# Mutations in a minibinder against an FMN-dependent NADH:quinone oxidoreductase

The starting design was a 75-residue minibinder that laid two helices against its target, an FMN-dependent NADH:quinone oxidoreductase from an unclassified Oleiphilus.

Starting design: MDERVKELRRVVEYLYRWYRGEKKSGASKSMLEEFKFPIMYYRAELRIILRKNPDNEEVKKLLKFLDEFYEEIES

Target: MSLNILSLSASVQGDQSTSRMLANELITKLTEKAGAAKVSERDVSNNDIALVTGAHVGAFYTPAEERSDEQNALLEQSDALLAELKEANTLVVATPMYNFGIPASLKAWVDMICRVGETFRYTENGPEGLLNIDTMYLVVATGGAPVGSAVDFVVPYMKQVASFIGIEHVEVIAADRMNVDADASLKKAREELSEIVQKA

Computed backbone of the complex, before any changes:
Amino acid sequence: MSLNILSLSASVQGDQSTSRMLANELITKLTEKAGAAKVSERDVSNNDIALVTGAHVGAFYTPAEERSDEQNALLEQSDALLAELKEANTLVVATPMYNFGIPASLKAWVDMICRVGETFRYTENGPEGLLNIDTMYLVVATGGAPVGSAVDFVVPYMKQVASFIGIEHVEVIAADRMNVDADASLKKAREELSEIVQKA
Amino acid sequence: MDERVKELRRVVEYLYRWYRGEKKSGASKSMLEEFKFPIMYYRAELRIILRKNPDNEEVKKLLKFLDEFYEEIES
Repeated sequence: MSLNILSLSASVQGDQSTSRMLANELITKLTEKAGAAKVSERDVSNNDIALVTGAHVGAFYTPAEERSDEQNALLEQSDALLAELKEANTLVVATPMYNFGIPASLKAWVDMICRVGETFRYTENGPEGLLNIDTMYLVVATGGAPVGSAVDFVVPYMKQVASFIGIEHVEVIAADRMNVDADASLKKAREELSEIVQKA
Repeated sequence: MDERVKELRRVVEYLYRWYRGEKKSGASKSMLEEFKFPIMYYRAELRIILRKNPDNEEVKKLLKFLDEFYEEIES
């Protein structure tokens, strides 16, 4: 199977972002191991992904054949984001921790892609994810908060989102506590990255 | 089509049991209101099915059930 990566990044620091840098290293190594990859990029920090409104939710929960032209136009951005996601078999998410959680821009993306009948459905046994993505690689950078601690609402949240849309395997690479000892944090993150790539 | 209606009956029944369980457990009003979204979705699907087969009594019963479910959430 060819490697089709969607690289999703959320840091407002652009080229200075630790999470973006580590995600690019991960993608390079995954590509080398696979021999080739198709890589699509989505930077949510630079995009004007709209915040979901009541009108969006109404359109989400209207079957496609019943949507008005106005509803179809309203969903154009969400449909474009879905198309990128549905083409991928691998999702790489590079995010900082802002105020214990994911950036608002990444949340806007999450809200636009959690679509009934597209990324999840209801069954008699509860919600069931619909994506055919094998793995999400979650690359997190923090200043002071340890990833996996009681104040980390990034990793548990993103794992829940992954499960909801049908991604059961999530690998975490953490450059946490960069304000405490950046060199140690980066060394740890790169060791995790190497181990994860070797297992891929 | 009859298989899809049977599947929808099971989904709608599960949604109602889930709602009742959350309500009994003290879930907030805003959380309970989230159940309106799948109700709206399945009402629309059932109306599409009914237009194609207007004599389908099971679909009429499910639509009535979903309307009552929606009203219960609002009460």

Helix 1 followed a target strand and the loop after it. The binder's V11, L15 and W18 gathered around target Y122, its Y14 lay along target E124 to G126, and its E7 and R10 formed salt bridges with target R121 and E124, respectively.

On helix 2, the binder's P38 and Y42 also met target Y122. Its F37, Y41, A44 and I48 covered a patch running from target V57 to E66, and its R51 paired with that glutamate. All structures and changes in binding described here came from computation, not experiment.

Each variant was built on the template, meaning the best design up to that point. Mutated positions always refer to the binder.

## R to E at position 20

Mutating R to E at position 20 left computed binding about level. Neither side chain at this helix 1 site kept in contact with the target, which probably explains why a charge reversal mattered so little. The starting design remained the template.

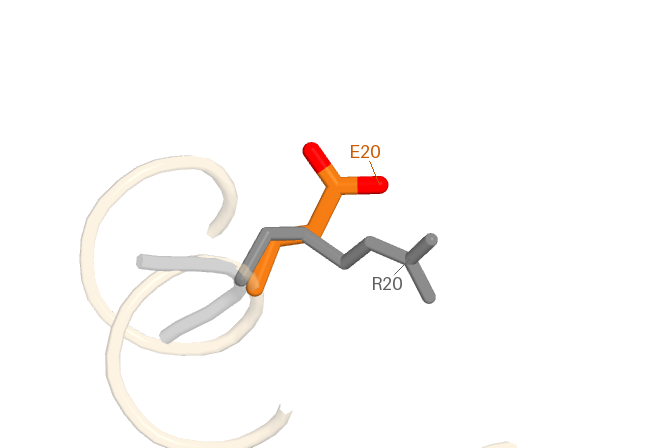
R to E at position 20, with the old side chain gray and the new one orange; target residues, blue in other close-ups, are too distant to be drawn. Here and below, any dashes link polar atoms that lie close in one sampled model; the text counts only contacts that most of the models share.

## F to N at position 37

The variant with F to N at position 37 came out ahead in the prediction. On helix 2, the phenylalanine had rested against target V57 and Y61, whereas the smaller, polar asparagine reached only Y61. A large hydrophobic ring was apparently unnecessary here, though the contacts did not explain the gain. This variant became the template.

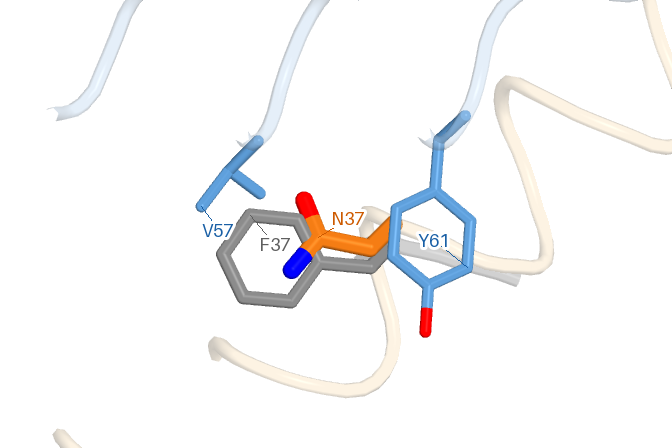
F to N at position 37, beside target V57 and Y61.

## D to E at position 2, Y to H at position 42, A to L at position 44

Together, D to E at position 2, Y to H at position 42 and A to L at position 44 made little difference to predicted binding. Position 2 stayed off the interface, and histidine took over the tyrosine's contact with target Y122. Leucine reached target T62 as well as P63, while the binder's W18 lost touch with target Y122. Small effects may have cancelled, and none of the mutations was kept.

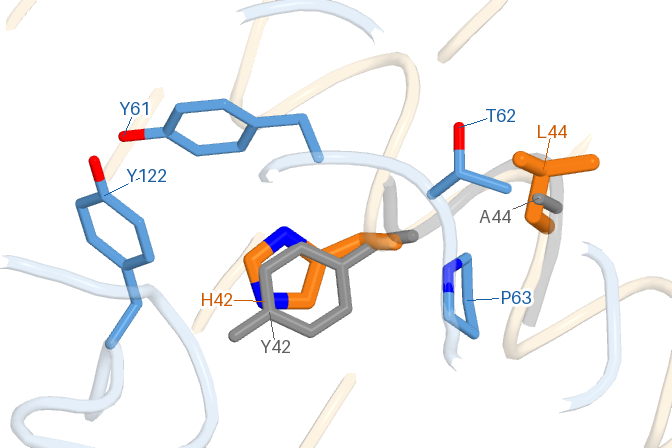
A to L at position 44 and Y to H at position 42, with target Y61, T62, P63 and Y122.

## V to I at position 11

With V to I at position 11, the design was predicted to bind about as well as the template. Both branched hydrophobic side chains sat against target Y122 and T123, suggesting room for an extra carbon but no reward for it. Valine stayed.

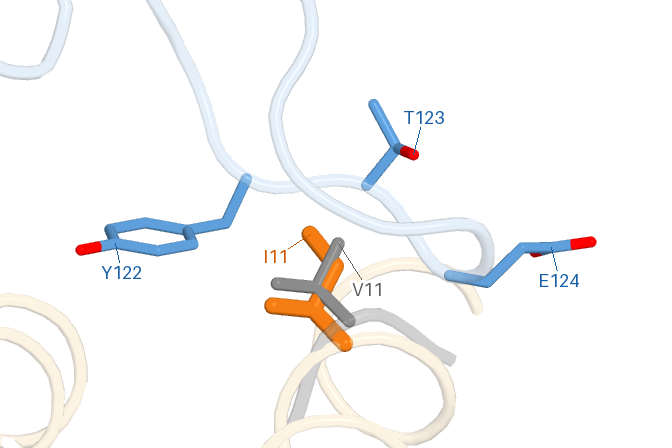
V to I at position 11, near target Y122, T123 and E124.

## R to H at position 17, N to M at position 37, I to N at position 48

Computed binding fell sharply with R to H at position 17, N to M at position 37 and I to N at position 48. In the template, these positions had respectively grazed target E124, touched target Y61 and leaned on target E65 and E66. The variant could not be placed reliably on the target and was dropped. Losing the isoleucine's nonpolar surface may have hurt, but no mutation was tested separately.

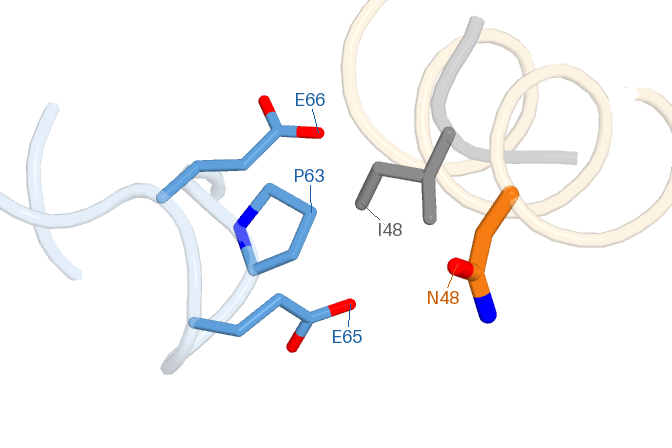
I to N at position 48, with target P63, E65 and E66.

## R to Y at position 10, R to N at position 17, K to L at position 52

A variant combining R to Y at position 10, R to N at position 17 and K to L at position 52 was far less likely to bind, by the model. No dependable bound arrangement emerged. All three mutations removed positive charge, including that of the binder's R10, which had paired with target E124; its R17 had only brushed that residue, and its K52 had no lasting contact. Weaker attraction to an acidic surface was one possible cause. The template was unchanged.

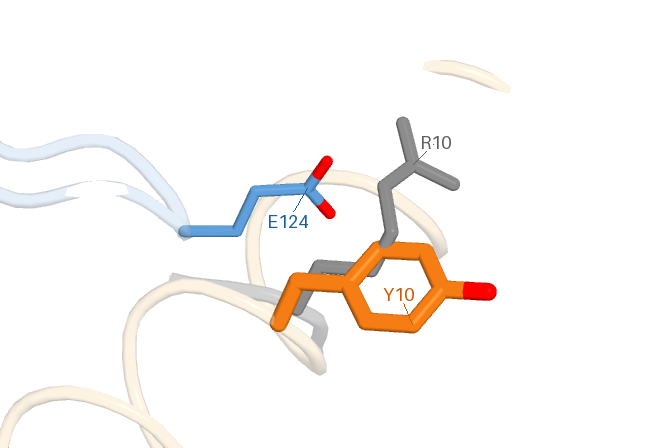
R to Y at position 10, next to target E124.

## Y to Q at position 41

The mutation Y to Q at position 41 was expected to give a much weaker binder. The tyrosine had nestled among target Y61, T62, P63 and V116, and with glutamine the model found no convincing fit. A flexible amide probably could not replace a broad ring spanning separate stretches of the target. Tyrosine was retained.

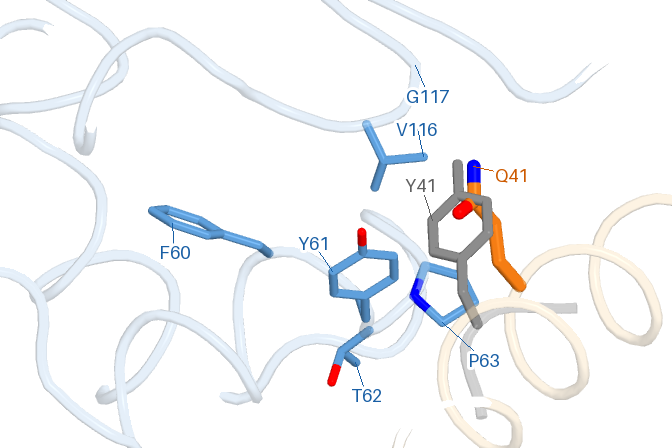
Y to Q at position 41, among target F60, Y61, T62, P63, V116 and G117.

## Y to Q at position 14, N to V at position 37, A to M at position 44

Combining Y to Q at position 14, N to V at position 37 and A to M at position 44 put the variant far behind in the prediction. The replaced residues had touched the target's E124 to G126 loop, Y61 and P63, respectively, but the new complex was too uncertain to interpret. Valine is a modest helix former and methionine adds bulk, although leucine had been tolerated at position 44 in another combination. The cause stayed unresolved, and the variant was set aside.

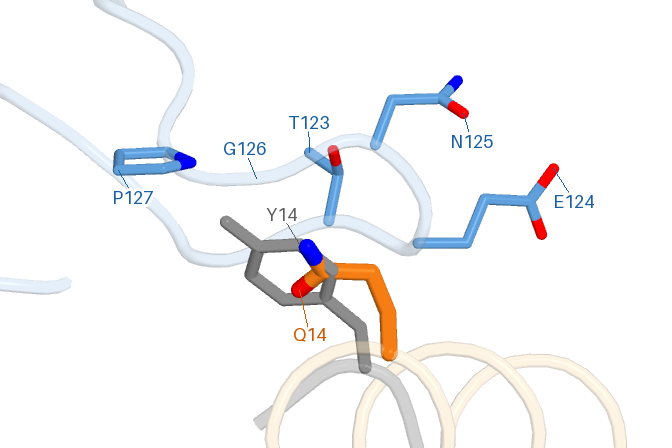
Y to Q at position 14, along target T123 to P127.

## V to R at position 11

Changing V to R at position 11 sent computed binding steeply down. Valine had fitted against target Y122 and T123, while the arginine variant had no trustworthy placement. A long, charged side chain probably suited this snug site poorly, and nearby target R121 may have repelled it. The template kept valine.

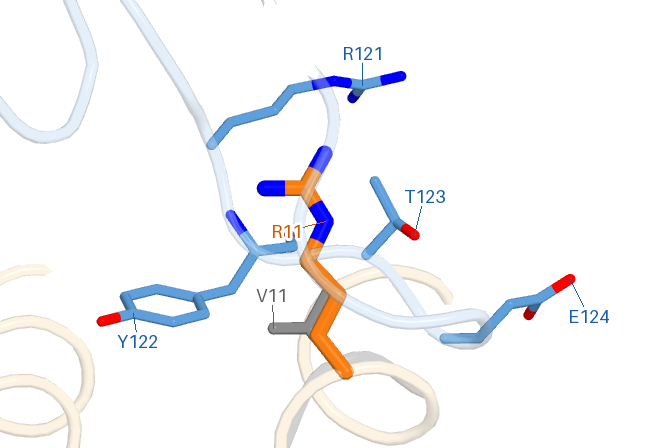
V to R at position 11, facing target R121 to E124.

## Y to T at position 14

The prediction hardly moved for Y to T at position 14. Threonine gave up the ring's contacts with target N125 and G126, but stayed against target E124 and hydrogen-bonded to its backbone. Either that bond compensated or the ring had contributed little. The mutation was not carried forward.

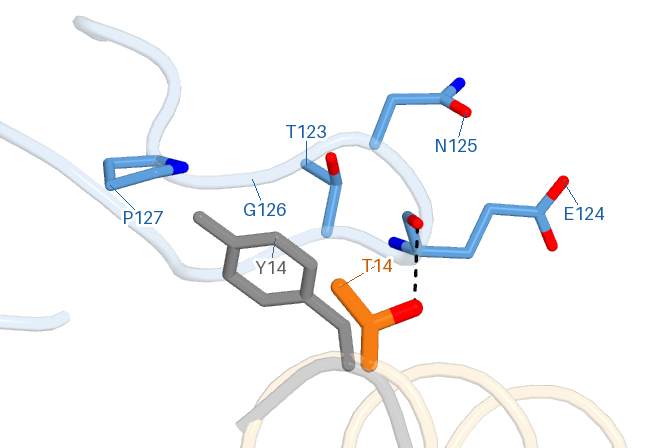
Y to T at position 14, beside target T123 to P127.

## E to D at position 45

With E to D at position 45, the design was predicted to bind worse. Glutamate had only skimmed target P63, whereas the shorter aspartate put its negative charge near target E65. Repulsion plausibly outweighed a new contact between the binder's P38 and target Y61. Glutamate stayed.

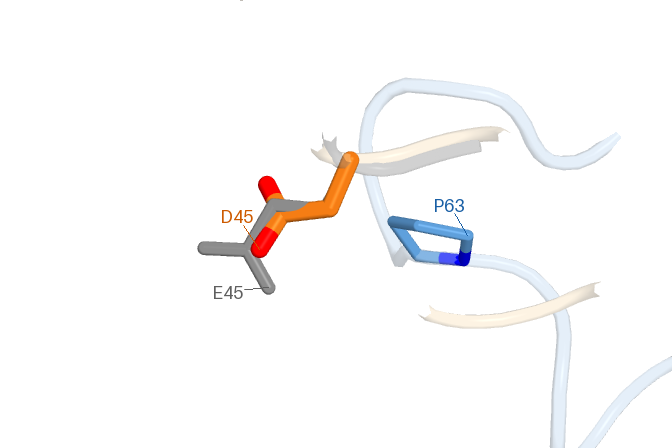
E to D at position 45, near target P63.

## Y to G at position 14

Computed binding went up with Y to G at position 14. The tyrosine's contacts along target E124 to G126 gave way to a faint touch on E124, so added contact could not explain the result. Removing the side chain may have let helix 1 settle more comfortably beside the loop. This variant, carrying G14 and N37, became the template.

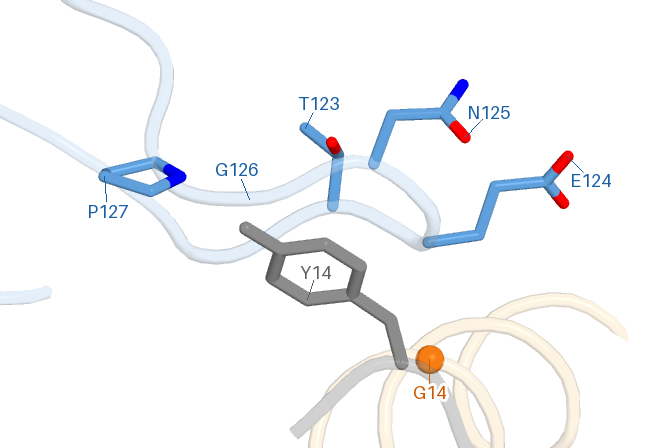
Y to G at position 14, alongside target T123 to P127.

## M to N at position 40, Y to H at position 42, A to G at position 44

The combination of M to N at position 40, Y to H at position 42 and A to G at position 44 was expected to be a much stronger binder. Locally, little changed: position 40 still grazed target Y61, histidine still met target Y122, and glycine only brushed target P63 and E66, where alanine had rested on P63.

The new contacts appeared nearby. The binder's Y41 formed a backbone-to-backbone hydrogen bond with target Y61, its E45 settled against target P63, and its R47 reached target E66. Smaller side chains may have let helix 2 approach more closely, though no single mutation could be credited. All three entered the template.

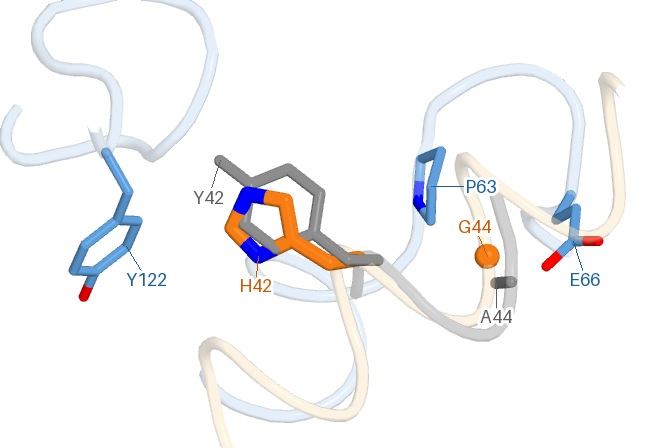
Y to H at position 42 and A to G at position 44, with target P63, E66 and Y122.

## H to F at position 42

The variant with H to F at position 42 came out roughly even in the prediction. Phenylalanine preserved the contact with target Y122, although the binder's L15 lost that partner and its Y41 lost target T62. Either ring seemed adequate, and histidine was kept.

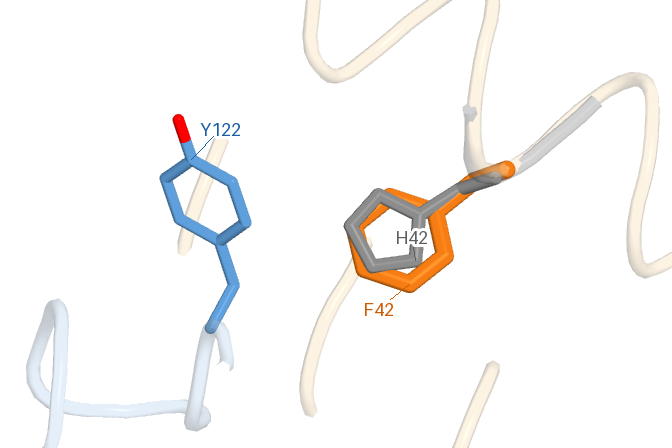
H to F at position 42, against target Y122.

## V to I at position 11 in the updated template

Tried on the updated template, V to I at position 11 left predicted binding essentially unchanged. Isoleucine once more matched valine's contacts with target Y122 and T123, so the two appeared interchangeable in both backgrounds. Valine remained.

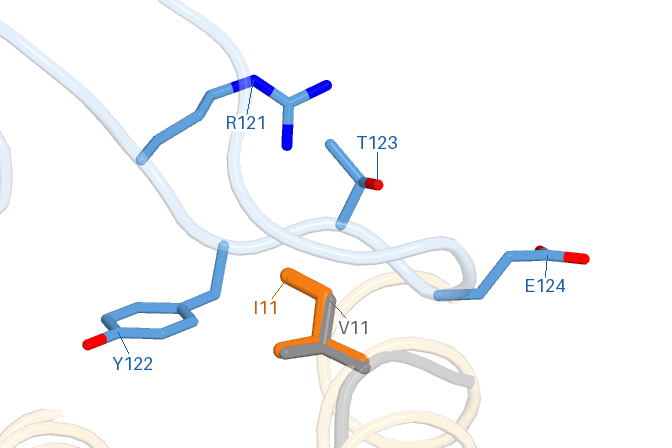
V to I at position 11, beside target R121 to E124.

## P to F at position 38

Replacing P with F at position 38 produced a design predicted to bind far worse. Phenylalanine kept the proline's contact with target Y122 and added target Y61, but the binder's E45 came away from target P63. The bulky ring may have propped helix 2 off the surface, or proline may have set a useful backbone shape. The template kept proline.

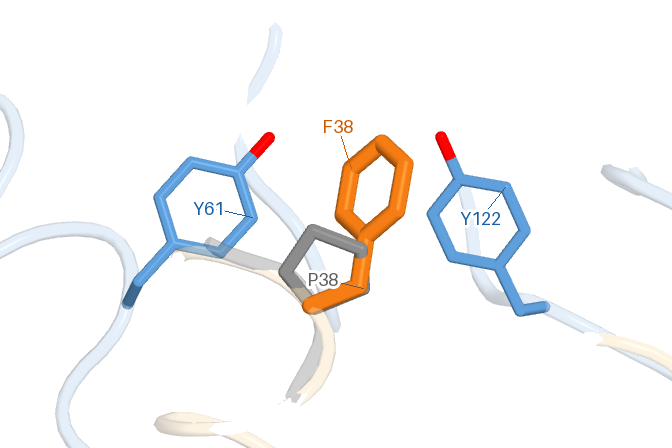
P to F at position 38, with target Y61 and Y122.

## E to Q at position 7, V to Q at position 11, G to S at position 44

By the model, E to Q at position 7, V to Q at position 11 and G to S at position 44 together made binding much less likely. Position 7 lost its salt bridge to target R121, and position 11 held target Y122 but not T123. Serine pressed on target P63, while the binder lost the backbone bond from Y41, its H42 contact with target Y122 and its E45 contact with target P63.

A new hydrogen bond from the binder's R17 to the backbone of target E124 evidently did not compensate. Both helices seemed disturbed, with no one mutation isolated as the cause, and the variant was discarded.

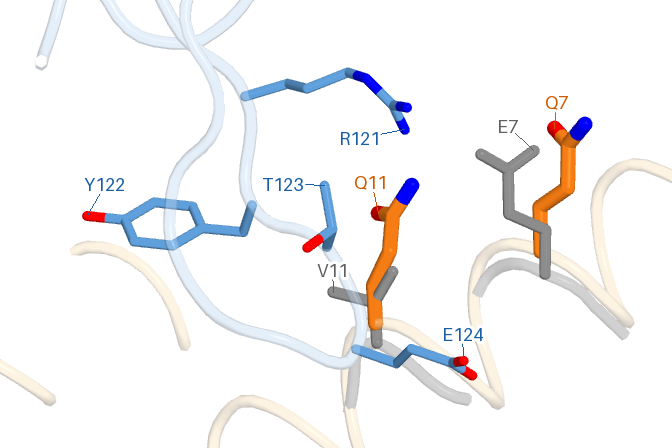
V to Q at position 11 and E to Q at position 7, with target R121 to E124.

## R to M at position 10

Computed binding held about steady with R to M at position 10. In this template, arginine lay against target E124 without its original salt bridge, and methionine made a similar contact. A long side chain seemed sufficient, even without charge. The template stayed as it was.

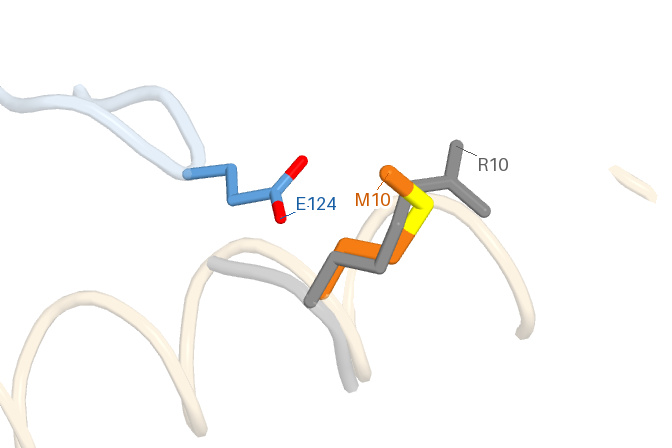
R to M at position 10, beside target E124.

## The resulting design

The best design carried Y to G at position 14, F to N at position 37, M to N at position 40, Y to H at position 42 and A to G at position 44. It was predicted to bind far better than the starting design, and its interface was modelled with confidence.

Final design: MDERVKELRRVVEGLYRWYRGEKKSGASKSMLEEFKNPINYHRGELRIILRKNPDNEEVKKLLKFLDEFYEEIES

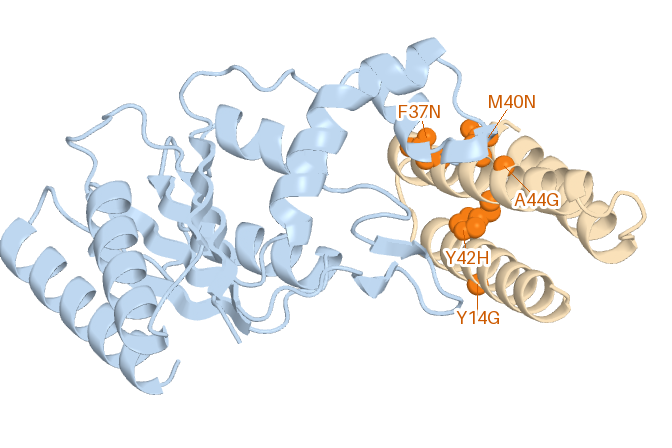
The whole final complex, with the target pale blue, the binder pale orange and side chains that differ from the start as orange spheres.

## What the predictions favored

The predictions favored tyrosine at binder position 41, its ring among target Y61, T62, P63 and V116 and its backbone bonded to Y61. Around target Y122, they favored valine or isoleucine at position 11 and proline at 38, and accepted histidine, tyrosine or phenylalanine at 42. The binder's L15 and W18 completed that cluster but were never varied.

At the edges, the best design paired its E7 with target R121 and its R47 and R51 with target E66, while its I48 covered target P63, E65 and E66. None of these was tested alone.

Elsewhere, less bulk was often preferred: glycine at position 14, asparagine at 37, and the smaller residues at 40, 42 and 44 as a set. The predictions argued against glutamine in place of the ring at 41, arginine at 11, a bulky ring at 38, and a negative charge at 45 held close to target E65.